Designing a helical minibinder against NapD

An exposed β-sheet poses an awkward chemical problem: greasy side chains lie beside polar and charged ones, and a binder must cover the former without stranding the latter away from water. The bacterial chaperone NapD presents such a surface, mixing valines and aromatic rings with serines, a histidine and several acids.

The target sequence was: MKQEFHVSSLVVLTQPSLRHQLADEIATLEGAEIHAVSDEGKLVVTLEGPSQRPIMAAIDAINAMPGVLSAALIYHQFDELEAQSKE

The starting design, a 94-residue minibinder that met the sheet with two helices and the loop between them, was: RLSPGERAANARELARLKAIARRRKATVIRMIRAVRDDPESEELFKGLIKMLVFLYAMLKQDNPRVLRRQLEETHEEYQGLKRATARAMERMRQ

Predicted structure:
């Protein structure tokens, strides 16, 4: 199937005591991956999806989690996945 | 249209290039973890996160010519990030 591919990276600041619990919760979101968790509660997260909409929904969900102080988008990229259809 | 032999060669080249991207992604993640708490490395940390996004996107690429170009275009920045990380880690060891 042809589709766009979107990736965003976030830095999520959490209450330090909840960092692992929140990392586990964030990891349950479709397309989410946790790459780093600092002792100070800083999480490095990537979100992927077929469009911008589910990525923005995931950011909203993260911001709503109790113990999340902020979720800041660092970088966003998208590409079209049309290589296999260039026949 | 590509012949069966051309499709097989493209698939092998794509797999080879993605193996490179996977190794770089793993290295970038290790570098992020090494510098994430160093206040003197804020610019480096942001550059590593940007490179992570590039490599993540490269792993979704299905065209080997495009993937090769992406790896080539980001090569110097990737190597620069590696050198900067090594310098930061040496500094943090004092």

All structures and binding effects described here were predicted by computer, and none was measured in a laboratory. Each candidate was made from, and compared with, the best design so far, called the baseline. Substitutions always refer to the binder.

1. Lys50Leu brought a large predicted loss. Lys50, in helix 2, had rested against the target's Tyr75, and the candidate could not be placed reliably on NapD. Lysine's long, flexible chain may have suited that ring better than a branched leucine.

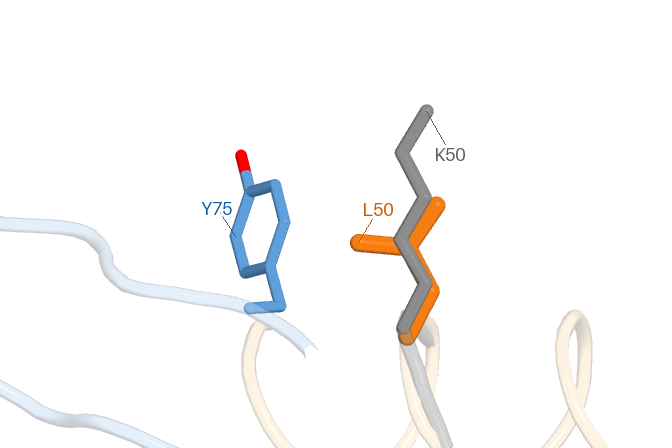
Lys50Leu is shown beside NapD Tyr75, with the old side chain in gray, the new one in orange and the target residue in blue. Throughout, dashed lines are the polar contacts of just the one model drawn; a bond that most other predictions lack is treated as absent in the text.

2. Asp37Gly with Asp62Pro was inferior by the score. Both positions lay in loops: Asp37 sat near the like charge of target Glu40, while Asp62 had no lasting partner. Removing a repulsion might have helped, but no dependable complex emerged. Glycine loosens a backbone and proline restricts it, so either could have disturbed its loop.

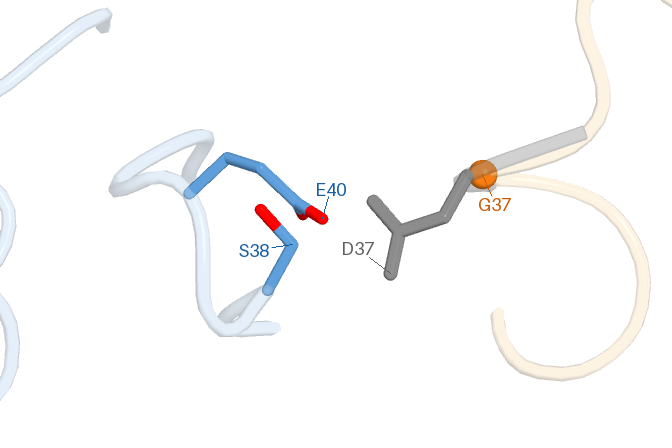
Asp37Gly is shown with NapD Ser38 and Glu40.

3. Arg1Phe and Ile29Met together were predicted to weaken binding greatly. Ile29, in helix 1, had leaned on target His35, whereas the terminal Arg1 made no persistent contact. That made position 29 the likelier cause, although the substitutions were not separated and the new arrangement was uncertain.

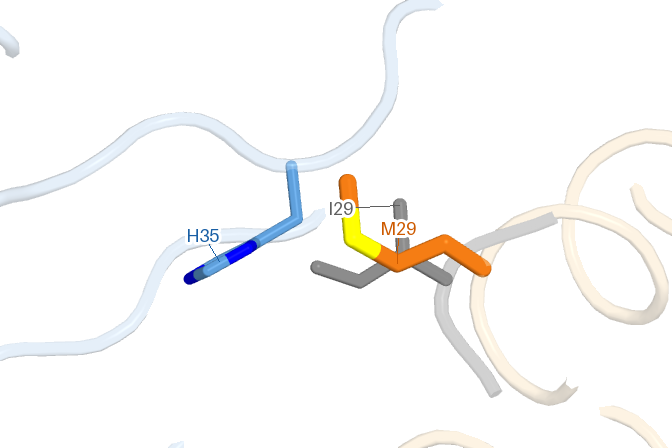
Ile29Met appears next to NapD His35.

4. With Leu52Lys, predicted binding was far weaker. Leu52 in helix 2 had covered target His35 and Thr46, and the lysine candidate found no convincing fit. Burying a charge there was probably costly.

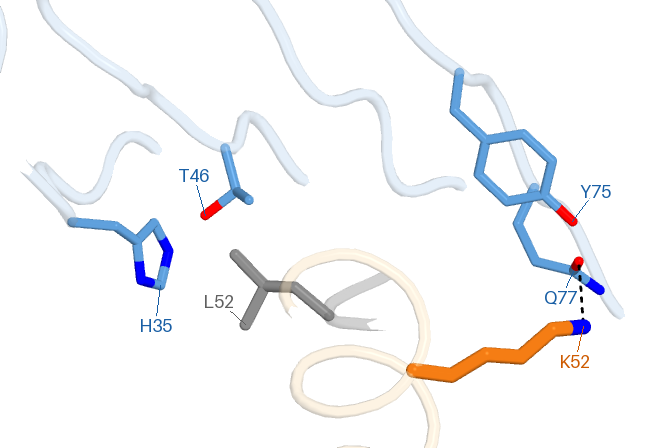
Leu52Lys is drawn with NapD His35, Thr46, Tyr75 and Gln77.

5. Leu52Val plus Asp62Glu was predicted to be strongly deleterious. Valine kept position 52 nonpolar but may have been too short to reach target His35 and Thr46 as leucine had. The binding geometry was unresolved, and a contribution from loop position 62, previously without a stable contact, could not be excluded.

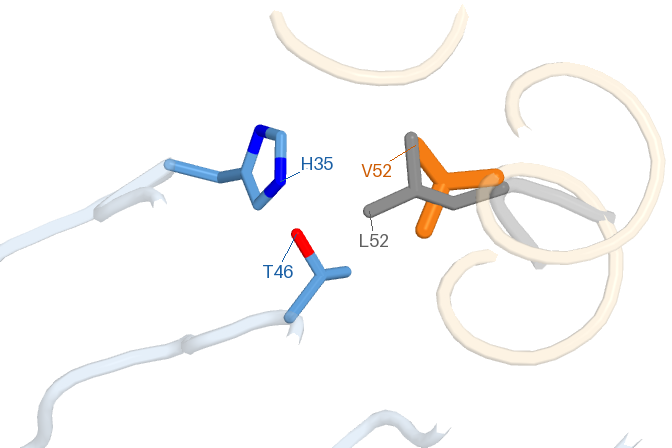
Leu52Val is shown against NapD His35 and Thr46.

6. Arg1Lys with Phe54Glu gave a predicted loss. Phe54 in helix 2 had lain against target Tyr75 and Gln77, and the candidate's contacts could not be assigned. Trading that broad ring for a carboxylate seemed a likelier cause than the conservative change at the free terminus.

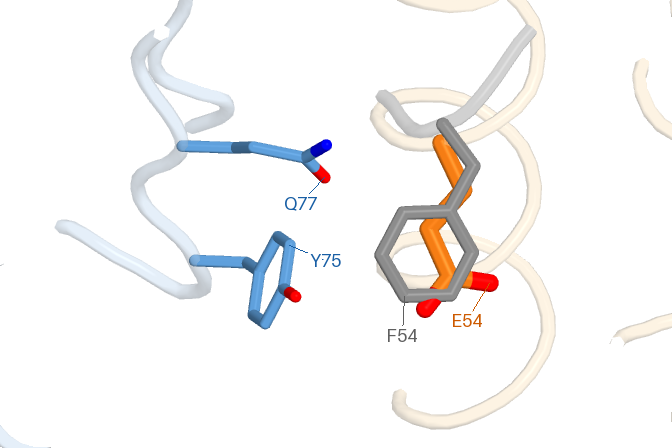
Phe54Glu appears with NapD Tyr75 and Gln77.

7. Tyr56Ile produced a large predicted gain and replaced the starting design as the baseline. The tyrosine in helix 2 had touched target Phe5, Val7, Thr46 and Glu48, forming a hydrogen bond to the last. Isoleucine kept those neighbors without the bond. A compact hydrophobic group apparently fitted well enough to outweigh the lost polar interaction.

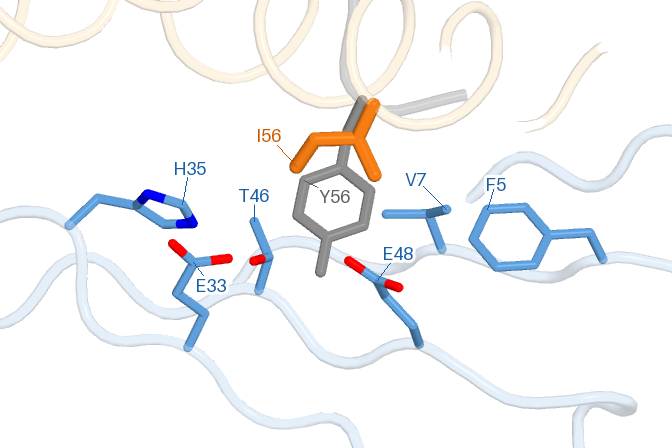
Tyr56Ile is shown among NapD residues including Phe5, Val7, Thr46 and Glu48.

8. Leu52Glu combined with Lys60Gln was far inferior by the score. In the baseline, Leu52 met target His35 and Thr46, and Lys60, farther along helix 2, met target Phe5. The candidate had no trustworthy placement. The result was consistent with position 52 disfavoring charge, though Lys60Gln may have shared the blame.

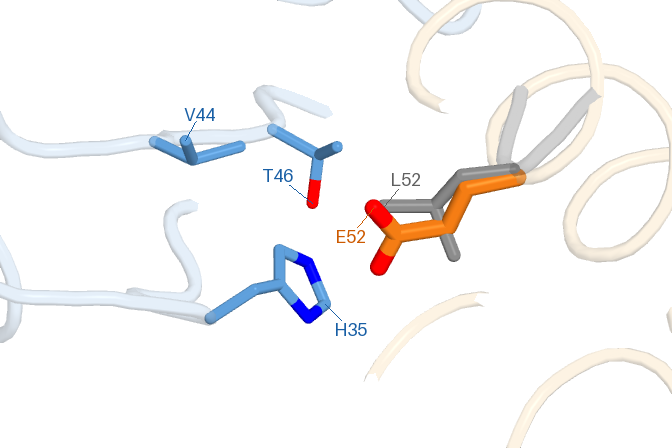
Leu52Glu is overlaid on the baseline's pose, beside NapD His35, Val44 and Thr46.

9. Arg1Ser and Ile49Leu were predicted to strengthen binding greatly, and both were carried forward. In helix 2, Leu49 retained isoleucine's contacts with target Val44 and Ile74 and also reached target Ser9, adding a hydrogen bond involving the backbone. Elsewhere, binder Ile32, Arg36 and Lys46 gained contacts with target Val44, Ala36 and Ile74, respectively, while Ile56 lost touch with target Glu48. Position 1 remained unengaged, so leucine's different branching plausibly let the helices settle better, although it was never tested alone.

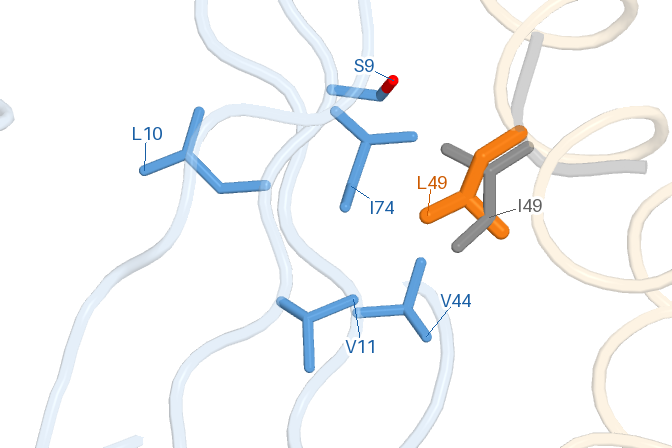
Ile49Leu is drawn with NapD Ser9, Leu10, Val11, Val44 and Ile74.

10. Gln61Phe was predicted to be neutral and was not kept. The loop glutamine had lacked a regular partner, whereas phenylalanine reached target Phe5. Binder Ile56 regained target Glu48 and Asp62 formed a hydrogen bond to target Gln84, but Arg36 lost target Ala36. Extra contact at the rim did not translate into a better design.

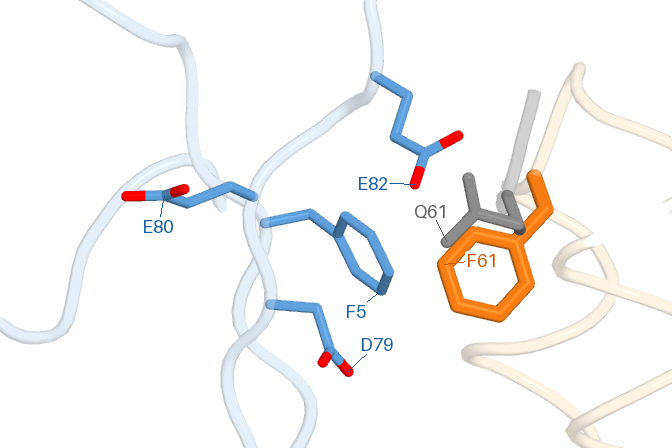
Gln61Phe appears with NapD Phe5, Asp79, Glu80 and Glu82.

11. Lys25Ala with Phe54Arg left predicted binding much weaker. The pair removed both a salt bridge from helix 1 to target Glu33 and the ring lying against target Tyr75 and Gln77. No reliable complex was obtained, and either loss could have mattered.

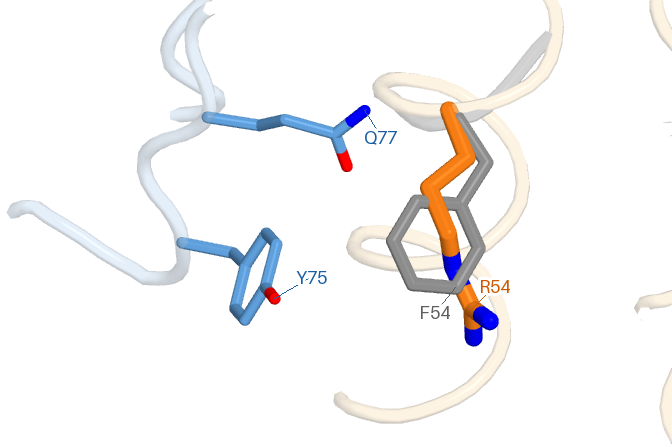
Phe54Arg is superimposed on the baseline's pose, near NapD Tyr75 and Gln77.

12. Lys60Arg and Asp62Pro left predicted binding essentially unchanged, so the baseline stood. Arginine preserved lysine's contact with target Phe5 and its salt bridge to target Glu48, as might be expected of another long cation. Asp62 had only grazed target Glu82, and proline merely brushed that residue and its neighbor Leu81.

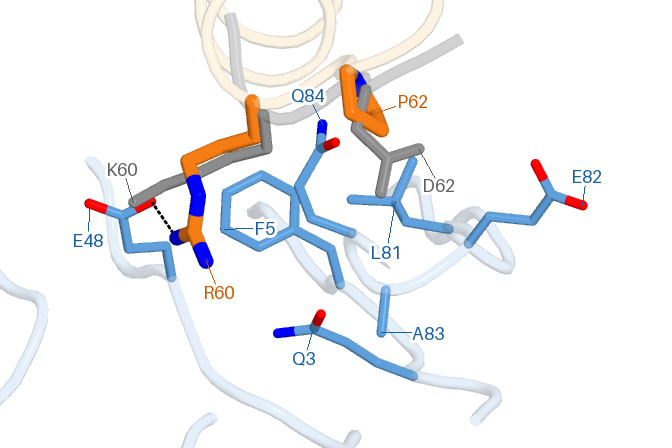
Lys60Arg and Asp62Pro are shown with NapD residues including Phe5, Glu48, Leu81 and Glu82.

13. Arg36Ile was superior by the score and became the baseline. In the loop between the helices, isoleucine kept the contact with target Ser38 and the backbone hydrogen bond to target Lys42, while its packing shifted from target Ala36 to Lys42. Binder Arg33 took over the contact with Ala36, and binder Asp37 gained a hydrogen bond to target Ser38 and a contact with target Glu40. An uncharged side chain may have been a better neighbor for the target's lysine, helping the loop to seat.

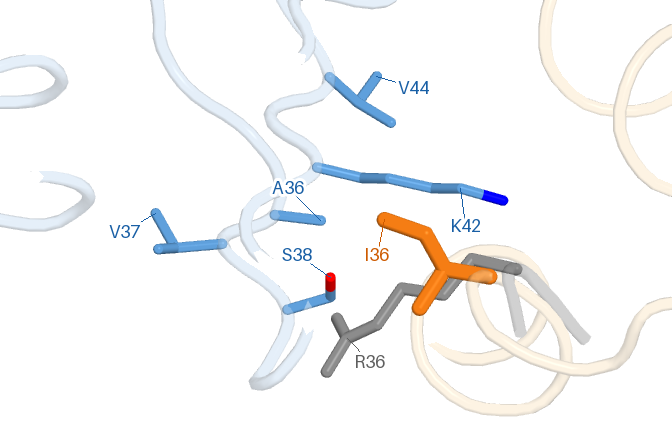
Arg36Ile is drawn among NapD Ala36, Val37, Ser38, Lys42 and Val44.

14. Ala57Arg was about level by the score and was set aside. The alanine in helix 2 had scarcely reached target Phe5, Gln77 and Asp79. Arginine lay against Gln77 and formed a salt bridge with Asp79, while binder Val53 lost target Ser8. The cost of immobilizing and partly dehydrating arginine may have offset the new bridge.

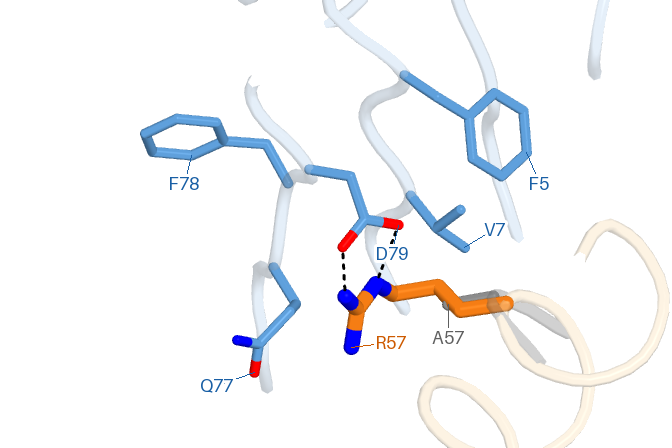
Ala57Arg appears with NapD residues including Phe5, Gln77 and Asp79.

15. Lys46Ile together with Leu49Phe caused a large predicted loss. Both helix 2 residues had touched target Ile74, and Leu49 had also engaged target Ser9 and Val44. The candidate could not be positioned with confidence. Phenylalanine may have overfilled the space that leucine occupied, though the lost lysine could also have contributed.

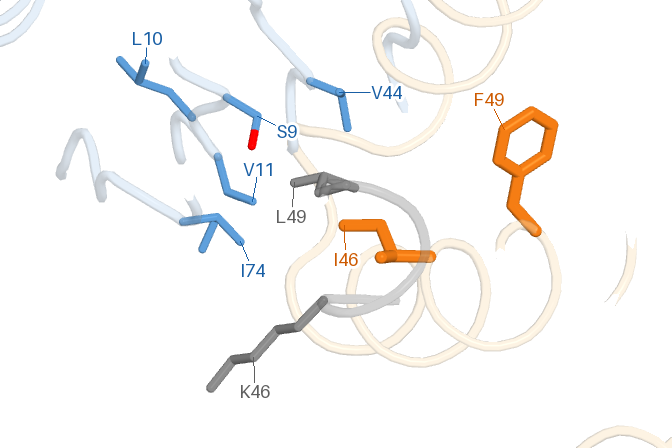
Leu49Phe and Lys46Ile are overlaid on the baseline's pose, with NapD Ser9, Leu10, Val11, Val44 and Ile74.

16. Ala57Asn was predicted to be neutral and was not adopted. Asparagine made fuller contact with target Phe5 and Gln77 than alanine had. Binder Ile56 also regained target Phe5, while Val53 lost target Ser8. As with arginine, a larger residue here seemed to redistribute contacts without net benefit.

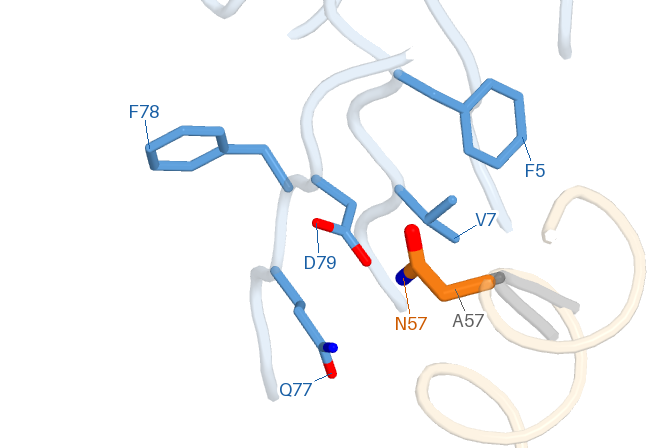
Ala57Asn is shown with NapD Phe5, Val7, Gln77, Phe78 and Asp79.

The best design overall was candidate 13, which carried Arg1Ser, Arg36Ile, Ile49Leu and Tyr56Ile. It was far superior to the start by the score, and its interface was predicted with confidence.

Its sequence was: SLSPGERAANARELARLKAIARRRKATVIRMIRAVIDDPESEELFKGLLKMLVFLIAMLKQDNPRVLRRQLEETHEEYQGLKRATARAMERMRQ

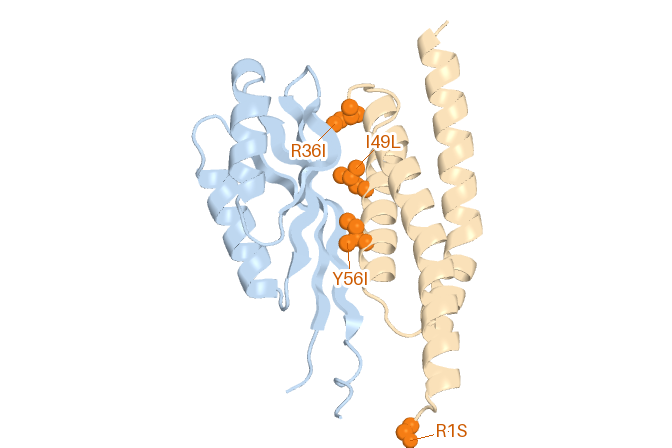
The whole final complex is shown with NapD in pale blue, the binder in pale orange and the side chains that differ from the start as orange spheres.

For this target, the predictions favored a closely fitted hydrophobic face on binder helix 2: leucine at 49 against target Ser9, Val44 and Ile74, leucine at 52 over target His35 and Thr46, and isoleucine at 56 on target Val7 and Thr46. Binder Phe45 and Val53 completed that face but were never varied. Around it, they favored keeping Lys50 and Phe54 beside target Tyr75, Ile29 beside target His35, and an isoleucine at loop position 36 against target Lys42. Either lysine or arginine served at 60, opposite target Glu48. The evidence for positions 29, 49, 54 and 60 came only from paired substitutions.

The predictions argued against charge at 52 and leucine at 50 and, less certainly, against charge at 54, a shorter residue at 52 or an aromatic ring at 49. Added contacts at rim positions 57 and 61 brought no clear predicted gain, so the shape of the central side chains appeared to matter more than widening the interface.